Scientist: The starting design is a 92-residue minibinder against the AP complex subunit sigma from Sesamum radiatum.

Target: MIRGVIIMNDQGKPRLIRFYEFQFYAVELRMSVILLKWIRFLGRAMIINLQDVRLVYKTFATLYFVFIFDKSENELAMLDLMQVFVETLDKCFSNVCELDIVFNFNKVHTILDEMILGGQVLETSCSEVVMAVEDISK

Starting binder: RGELLNLYRALRARGKSAREVMFHIGDLALTQLFRAMADGSASPRQLENALRTAEGVADVIDRFRKNADDPSLDEKHLDELEAVVVQAARND

Computed backbone of the complex, before any changes:
Amino acid sequence: MIRGVIIMNDQGKPRLIRFYEFQFYAVELRMSVILLKWIRFLGRAMIINLQDVRLVYKTFATLYFVFIFDKSENELAMLDLMQVFVETLDKCFSNVCELDIVFNFNKVHTILDEMILGGQVLETSCSEVVMAVEDISK
Amino acid sequence: RGELLNLYRALRARGKSAREVMFHIGDLALTQLFRAMADGSASPRQLENALRTAEGVADVIDRFRKNADDPSLDEKHLDELEAVVVQAARND
């Protein structure tokens, strides 16, 4: 299952965090900074394999997008899903930027909910997600 | 249980490079943090200790990365890493 989704800027400041089965404490800022330092250390690796979980990340529009998932999920499928998420945001906000995420966090969460529910993938088609989100906004 | 300290000492005894030591210690520290976050029985103190350890390890790794072009600093950063994993063992 997908365990978490993070969007953070290049200073490690979280812009969106969704945890599905992790305990939620006031750890969001500290976790983003830890992960950013790791991503920078690993360099161009897009997939990080830990013992119990895996991470994929992608940079877009000066933001870092991170999916955290367990070994039941396919790594390449998670990269594809992340690409769909980024493309959906870019279509919904017409060249998405950090401020769009900050000012429209409810809509960004709605987009994510059309793709992932309870850590399970619901939709993998960018056009289907965009249509669903546009229908809700009406 | 001092898992990070034991790993640190084993890697150093085997003559692993500073980058290899940073990678494996960072990997285990992150793994321990995600385990604490996923464990419904983990106490708030256990989560805080895992978080502080992962922060300390990440801080050293980031300094190592920023100075990677100067290998004369490798031993200094390894000493900084050792201090973090020693403290983690004391908190266990």
């Amino acid at each position: 299952m997908i365990r978490g989704v993070i969007i953070m800027n290049d200073q490690g400041k979280p812009r969106l965090i969704r945890f599905y089965e992790f305990q939620f404490y006031a750890v969001e800022l500290r976790m983003s900074v830890i992960l950013l330092k790791w991503i920078r250390f690993l360099g161009r690796a897009m997939i990080i394999n830990l013992q119990d979980v895996r991470l994929v990340y992608k940079t877009f529009a000066t933001l870092y997008f991170v999916f955290i998932f367990d070994k039941s999920e396919n790594e390449l499928a998670m990269l594809d899903l992340m690409q769909v998420f980024v493309e959906t945001l870019d279509k919904c906000f017409s060249n998405v930027c950090e401020l769009d995420i900050v000012f429209n966090f409810n809509k960004v969460h709605t987009i994510l909910d059309e793709m992932i529910l309870g850590g399970q993938v619901l939709e993998t088609s960018c056009s289907e997600v965009v249509m669903a989100v546009e229908d809700i906004s009406k | 249980r001092g898992e990070l300290l034991n790993l640190y000492r084993a890697l150093r005894a085997r003559g692993k490079s500073a980058r290899e030591v940073m990678f494996h210690i960072g990997d285990l520290a992150l793994t321990q943090l995600f385990r604490a976050m996923a464990d419904g029985s983990a106490s708030p103190r256990q989560l805080e200790n895992a978080l502080r350890t992962a922060e300390g390890v990440a801080d050293v790794i980031d300094r190592f990365r920023k100075n990677a072009d100067d290998p004369s600093l490798d031993e200094k950063h390894l000493d900084e890493l050792e201090a973090v994993v020693v403290q983690a063992a004391r908190n266990d």

How does it sit?

Colleague: All the structures and outcomes here are computed, and none has been measured. The binder's second and third helices lie along a target helix running through Met31, Ile34, Trp38 and Phe41. Binder Phe34 and Met37 nestle among nonpolar side chains around target Phe22 and Met31, while binder Arg19, Met22, Phe23, Ile61, Phe64 and Arg65 surround target Phe41. Salt bridges link the binder to target Arg30, Lys37 and Asp52.

Scientist: What does the first step, Met22Phe/Phe23Val in helix 2, do?

Colleague: It is predicted to be helpful, and becomes the incumbent against which new mutations are judged. Both binder positions still touch target Phe41, but the smaller Val23 no longer reaches target Trp38 and Leu42. Moving the bulky ring may improve the fit, though the contacts alone don't explain the gain.

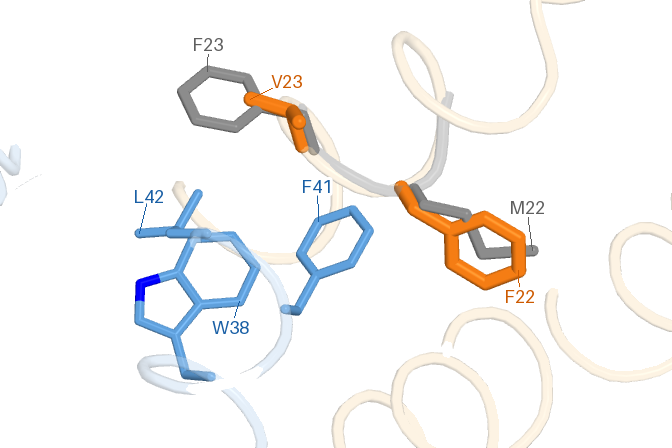
Binder mutations Met22Phe and Phe23Val beside target Trp38, Phe41 and Leu42, with old side chains gray, new ones orange and target residues blue. In every panel, a dashed line is a polar contact in that particular model; the text counts only contacts that most of the models share.

Scientist: And Ala42Gln/Leu51Lys/Phe64Met, in a loop and helix 3?

Colleague: That combination is predicted to be harmful. Binder Leu51 rests against target Val27 and Arg30, whereas lysine only grazes target Ala26 and Ile34. Binder Met64 keeps target Phe41, and Gln42 finds no lasting partner. The looser fit at 51 is one possible cause.

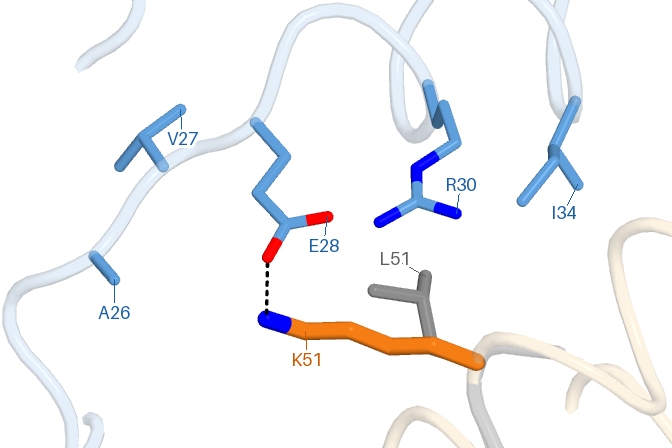
Binder Leu51Lys with target Ala26, Val27, Arg30 and Ile34.

Scientist: What about Ala38Asp/Arg65Asn?

Colleague: The prediction is deleterious. Binder Asp38, at the end of helix 2, pairs with target Arg3 but also approaches the negative target Glu21. Binder Asn65 replaces a like-charge encounter with target Arg40 by a hydrogen bond to its backbone. However, binder Phe34 loses target Phe22, and binder Met37 loses its backbone hydrogen bond to target Gln23. Those losses may outweigh the new polar contacts.

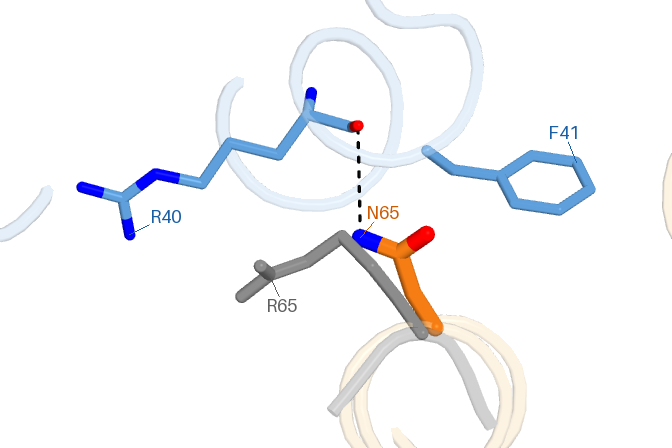
Binder Arg65Asn with target Arg40 and Phe41.

Scientist: How does Arg19Tyr/Phe22Arg/Phe34Met fare, all in helix 2?

Colleague: It is predicted to be harmful. Binder Tyr19 stays against target Phe41 but lacks arginine's hydrogen bond to that backbone, and binder Arg22 also touches the ring. Binder Met34 picks up target Met31 while giving up Leu50 and Leu55, so a flexible chain may fill that hollow less well than phenylalanine.

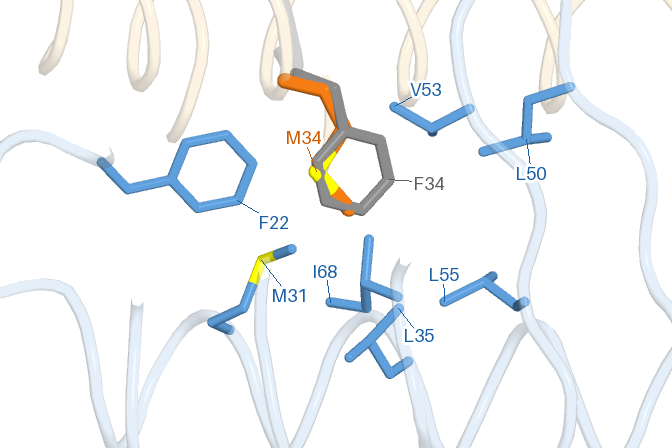
Binder Phe34Met among target Phe22, Met31, Leu50, Val53, Leu55 and Ile68.

Scientist: Suppose position 22 reverts, in Phe22Met/Asp79Asn?

Colleague: This is predicted to be neutral, so the incumbent stays. Either residue at binder 22 touches target Phe41, and position 79, in helix 4, has no stable target contact. That suggests the first step's gain owes more to binder Val23 than to the new ring.

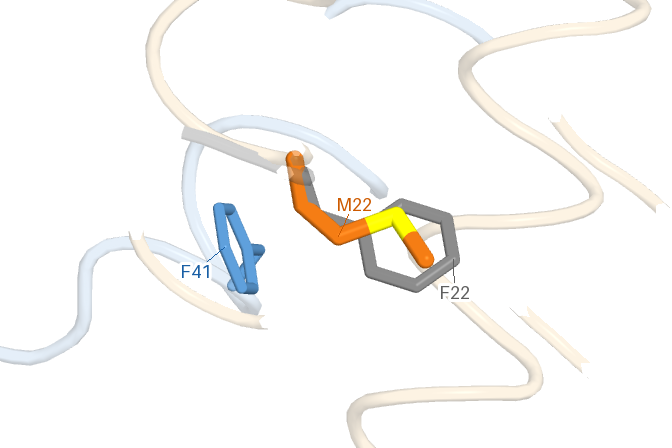
Binder Phe22Met beside target Phe41.

Scientist: What happens with Arg35Lys/Asp62Gln, one in each contacting helix?

Colleague: Together they are predicted to be deleterious. Binder Lys35 preserves the salt bridge to target Asp52 but drops the hydrogen bond to target Gln51. Binder Gln62 still touches target Lys37, now without a complementary charge. Binder Phe34 and Met37 also lose their links to target Phe22 and Gln23, respectively. Either mutation could be responsible.

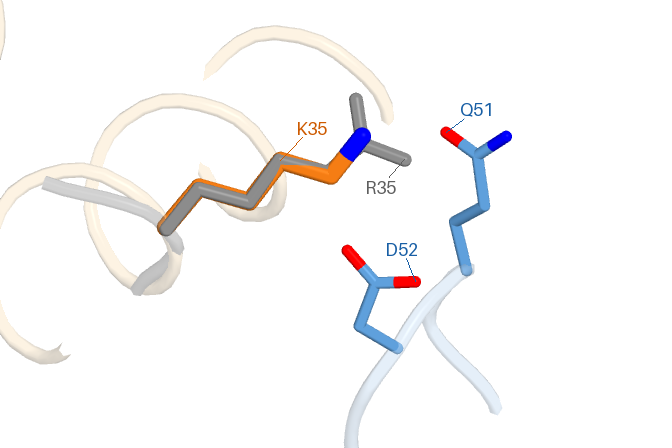
Binder Arg35Lys with target Gln51 and Asp52.

Scientist: And Phe22Glu/Phe34Tyr/Glu48Arg?

Colleague: A harmful change, by the prediction. Binder Tyr34 touches target Arg3 and leaves Leu50, Leu55 and Ile68, perhaps because its hydroxyl suits that oily hollow poorly. Binder Glu22 puts a charge against target Phe41, and the charge reversal at binder 48 removes a salt bridge to target Arg30.

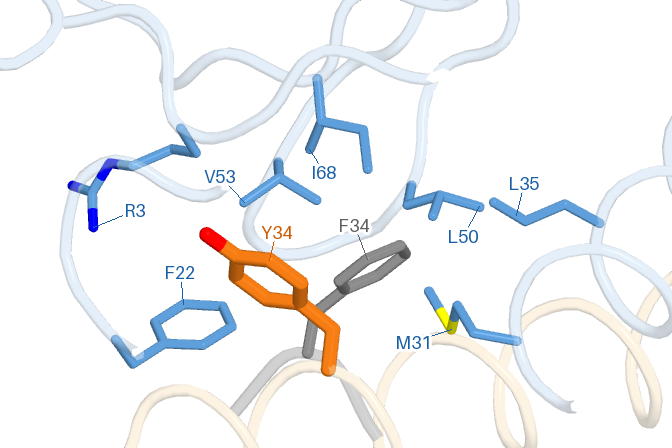
Binder Phe34Tyr with target Arg3, Phe22, Leu50, Val53 and Ile68.

Scientist: What about a pair of methionines, Arg19Met/Phe34Met?

Colleague: They are predicted to be deleterious. Binder Met19 touches target Phe41 but cannot supply arginine's hydrogen bond. Binder Met34 reaches only target Met31 and Val53, leaving Phe22, Leu50, Leu55 and Ile68. The same positions changed in an earlier unfavorable step, so their effects remain entangled.

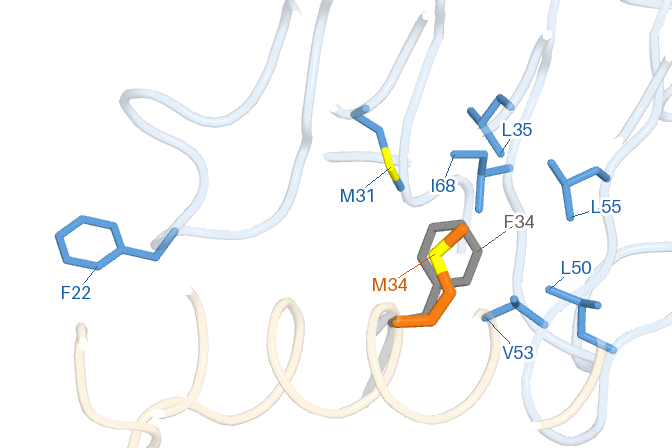
Binder Phe34Met with target Phe22, Met31, Leu50, Val53, Leu55 and Ile68.

Scientist: Where does Met37His/Ala54Ile/Asp62Gln land?

Colleague: It is predicted to be severely harmful, and the binder can't be placed reliably, so there are no new contacts to read. In the incumbent, binder Met37 lies against target Phe19, Phe22 and Met31, and binder Ala54 against target Ile34. A polar histidine might suit the first site badly, and a branched isoleucine might crowd the second.

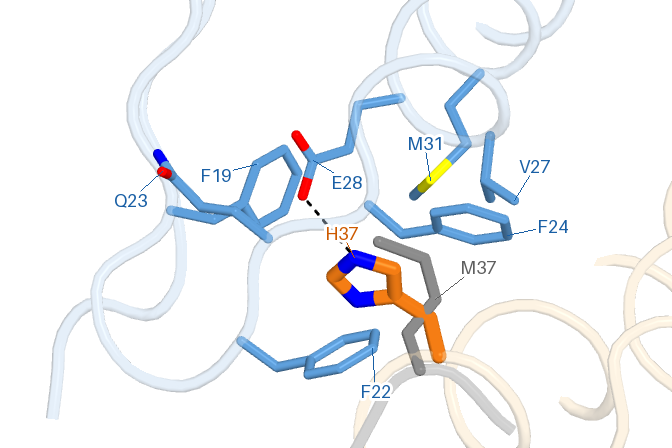
Binder Met37His with target Phe19, Phe22, Gln23 and Met31.

Scientist: Does Leu51Ile/Ile61Phe, in helix 3, change anything?

Colleague: Yes, it is predicted to be deleterious. Binder Ile51 keeps target Val27 and Arg30 and adds Ile34, while binder Phe61 retains target Trp38 and Phe41. Binder Arg65 loses target Phe41, possibly displaced by the larger ring, but the contacts offer no clear explanation.

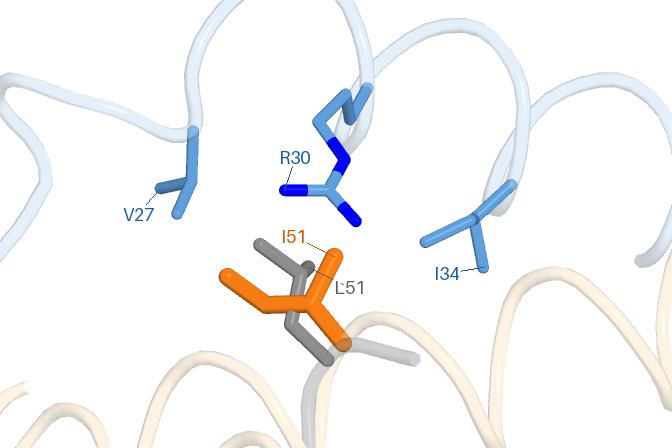
Binder Leu51Ile with target Val27, Arg30 and Ile34.

Scientist: And Arg52Asp/Arg65Phe, on the same helix?

Colleague: That pair is predicted to be harmful. Binder Asp52 turns a repulsion with target Arg30 into a salt bridge, and binder Phe65 removes the like charge beside target Arg40. Yet the contact with Arg40 goes too, binder Glu55 no longer lies against target Arg30, and binder Phe64 leaves target Phe41. Better charge matching apparently doesn't compensate.

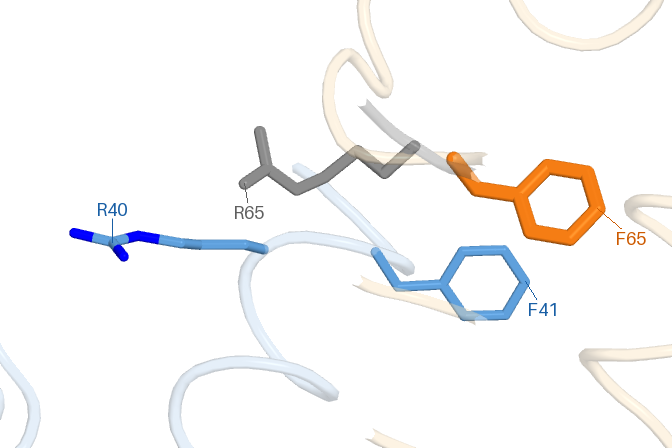
Binder Arg65Phe with target Arg40 and Phe41.

Scientist: What does Asp27Glu/Thr31Asn/Ala58Met do?

Colleague: It is predicted to be beneficial and becomes the incumbent. The longer binder Glu27 and Met58 both reach target Trp38, from helices 2 and 3, with Met58 keeping target Ile34 and Lys37. Binder Asn31 adds a hydrogen bond to the backbone of target Gln51. Covering the tryptophan and satisfying a backbone group could both help, though neither is isolated.

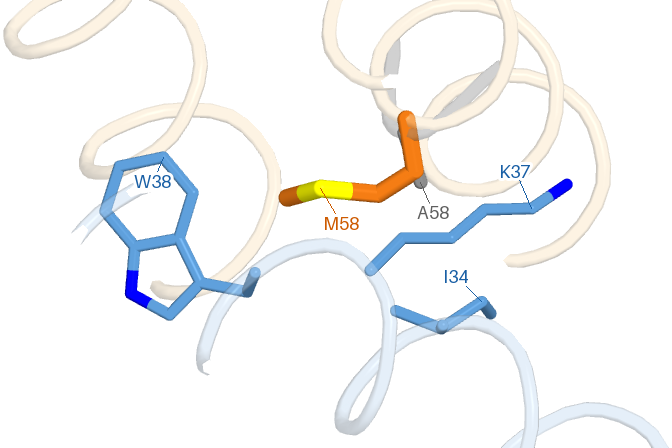
Binder Ala58Met with target Ile34, Lys37 and Trp38.

Scientist: Building on that, how about Met37Trp/Phe64Ile?

Colleague: The prediction is harmful. Binder Trp37 keeps target Phe19 and Met31 but loses target Phe22 and the backbone hydrogen bond to Gln23. Binder Ile64 still touches target Phe41, though binder Phe22 and Val23 no longer do. The bulky tryptophan may shift helix 2 out of place.

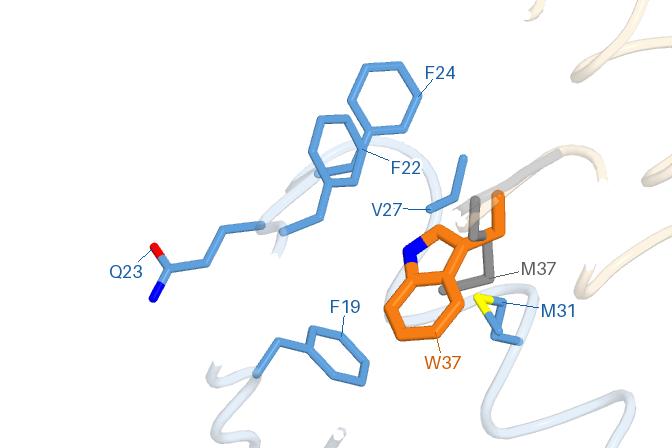
Binder Met37Trp with target Phe19, Phe22, Gln23 and Met31.

Scientist: And Arg35Lys/Ser41Asn/Phe64Trp?

Colleague: This set is predicted to be harmless, with no gain, and isn't carried forward. Binder Lys35 now keeps the hydrogen bond to target Gln51 and loses the salt bridge to Asp52. Binder Asn41, in the loop, brushes target Gln23, and binder Trp64 holds the contact with target Phe41. So lysine at 35 appears tolerable, at least in this company.

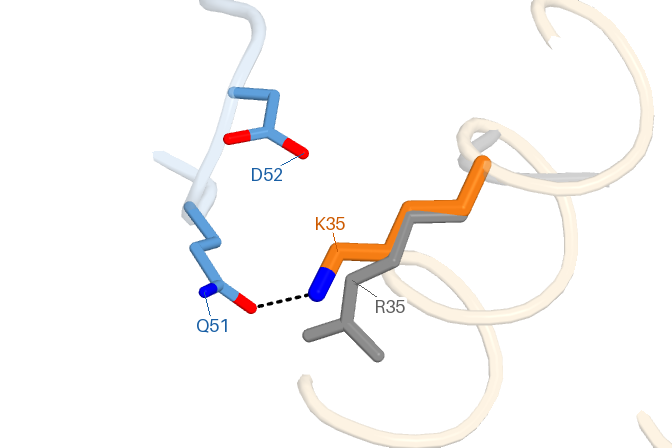
Binder Arg35Lys beside target Gln51 and Asp52.

Scientist: What comes of Leu33Arg/Ala54Pro?

Colleague: It is predicted to be strongly deleterious, with no dependable placement of the binder. In the incumbent, binder Leu33 meets target Met31 and binder Ala54 meets target Ile34. Arginine would bring a charge into that nonpolar seam, and proline could disrupt helix 3, but both explanations are inferences.

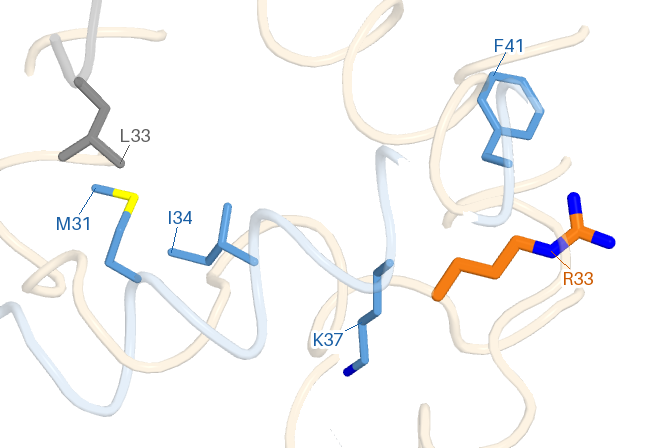
Binder Leu33Arg, laid onto the incumbent's pose, with target Met31, Ile34, Lys37 and Phe41.

Scientist: And Val23Pro/Leu33Ala/Glu55Gln?

Colleague: These are predicted to be harmful. Binder Ala33 falls short of target Met31, and binder Gln55 stays against target Arg30 and Ile34 without glutamate's salt bridge. Binder Pro23 still touches target Phe41, but binder Arg19 loses that residue entirely, perhaps because proline distorts helix 2.

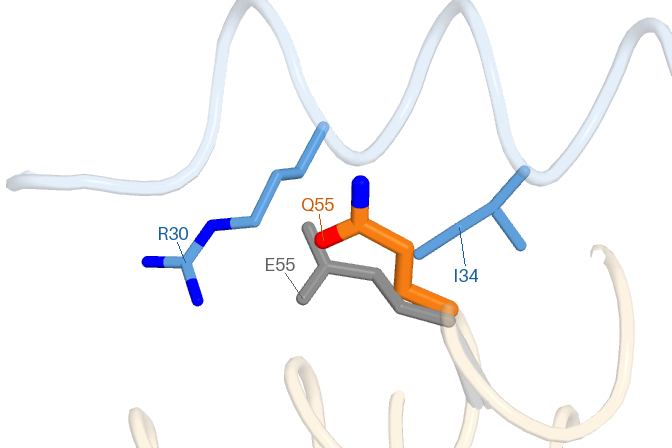
Binder Glu55Gln with target Arg30 and Ile34.

Scientist: How does Phe34Leu/Arg65Gln compare?

Colleague: It too is predicted to be deleterious. Binder Leu34 retains only target Met31, losing Phe22, Leu35, Leu50, Val53 and Ile68. Binder Gln65 keeps target Phe41 but leaves Arg40. Leucine is nonpolar, so the trouble at 34 is probably one of size and shape.

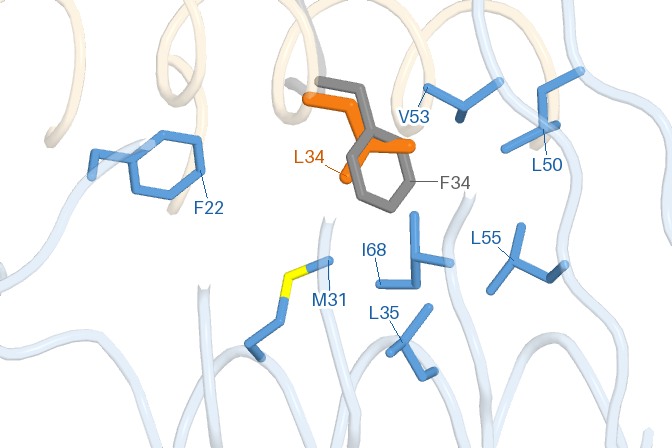
Binder Phe34Leu with target Phe22, Met31, Leu35, Leu50, Val53 and Ile68.

Scientist: What about Leu51Arg/Arg52Asp, neighbors in helix 3?

Colleague: They are predicted to be helpful and give a new incumbent. Binder Arg51 keeps target Val27 and Arg30 and hydrogen-bonds to the backbone of target Ala26, a bond the earlier lysine didn't make. Binder Asp52 has no persistent target contact, though it removes a positive charge near target Arg30. Binder Met37 gains target Val27, while binder Glu48 loses its salt bridge to Arg30. Since Asp52 also appeared in an unfavorable step, Arg51 is a plausible contributor, but it isn't isolated.

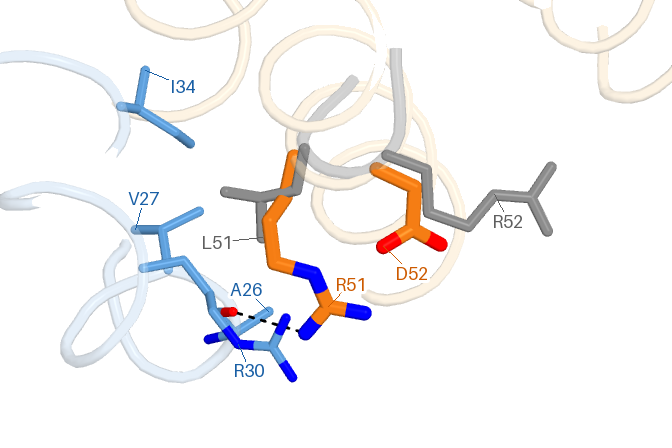
Binder Leu51Arg and Arg52Asp with target Ala26, Val27, Arg30 and Ile34.

Scientist: Which design is best overall?

Colleague: That one, carrying Met22Phe/Phe23Val/Asp27Glu/Thr31Asn/Leu51Arg/Arg52Asp/Ala58Met. It is predicted to be far better than the start, and its interface is modelled with confidence.

Final binder: RGELLNLYRALRARGKSAREVFVHIGELALNQLFRAMADGSASPRQLENARDTAEGVMDVIDRFRKNADDPSLDEKHLDELEAVVVQAARND

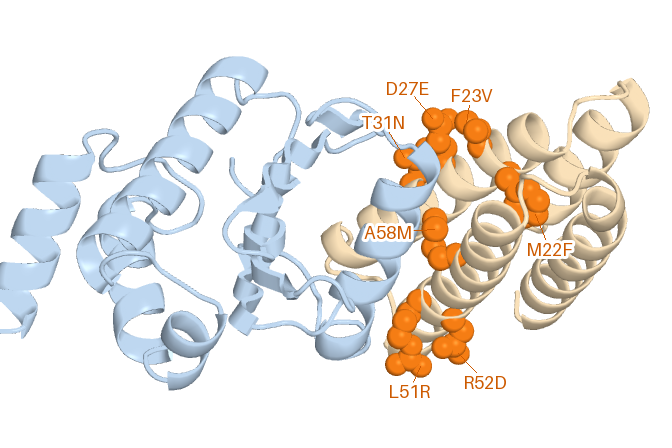
The whole final complex, with the target pale blue, the binder pale orange and the side chains that differ from the start as orange spheres.

Scientist: So what does this target want from a binder?

Colleague: The predictions favor a nonpolar center, though every step combines mutations, so advice on single positions is inferred. That center has phenylalanine at binder 34, reaching target Phe22, Leu50, Val53 and Ile68, with Leu33 and Met37 against target Met31 and a small Ala54 against target Ile34. They also favor the longer Glu27 and Met58 at target Trp38, and Val23 beside target Phe41. There, binder 22 appears to accept phenylalanine or methionine, and 64 phenylalanine or tryptophan.

Around the edge, they favor hydrogen bonds to the target backbone, from binder Arg19 to Phe41, Asn31 to Gln51, Met37 to Gln23 and Arg51 to Ala26, along with acidic side chains facing target Arg30 and Lys37.

They argue against shrinking binder 34 or making it polar, bulky rings at 37, a charge at 33, and proline within the contacting helices. Every step replacing binder Arg65 is also predicted to be harmful, despite its like-charged neighbor, so removing an apparent repulsion may not be worth disturbing the surrounding fit.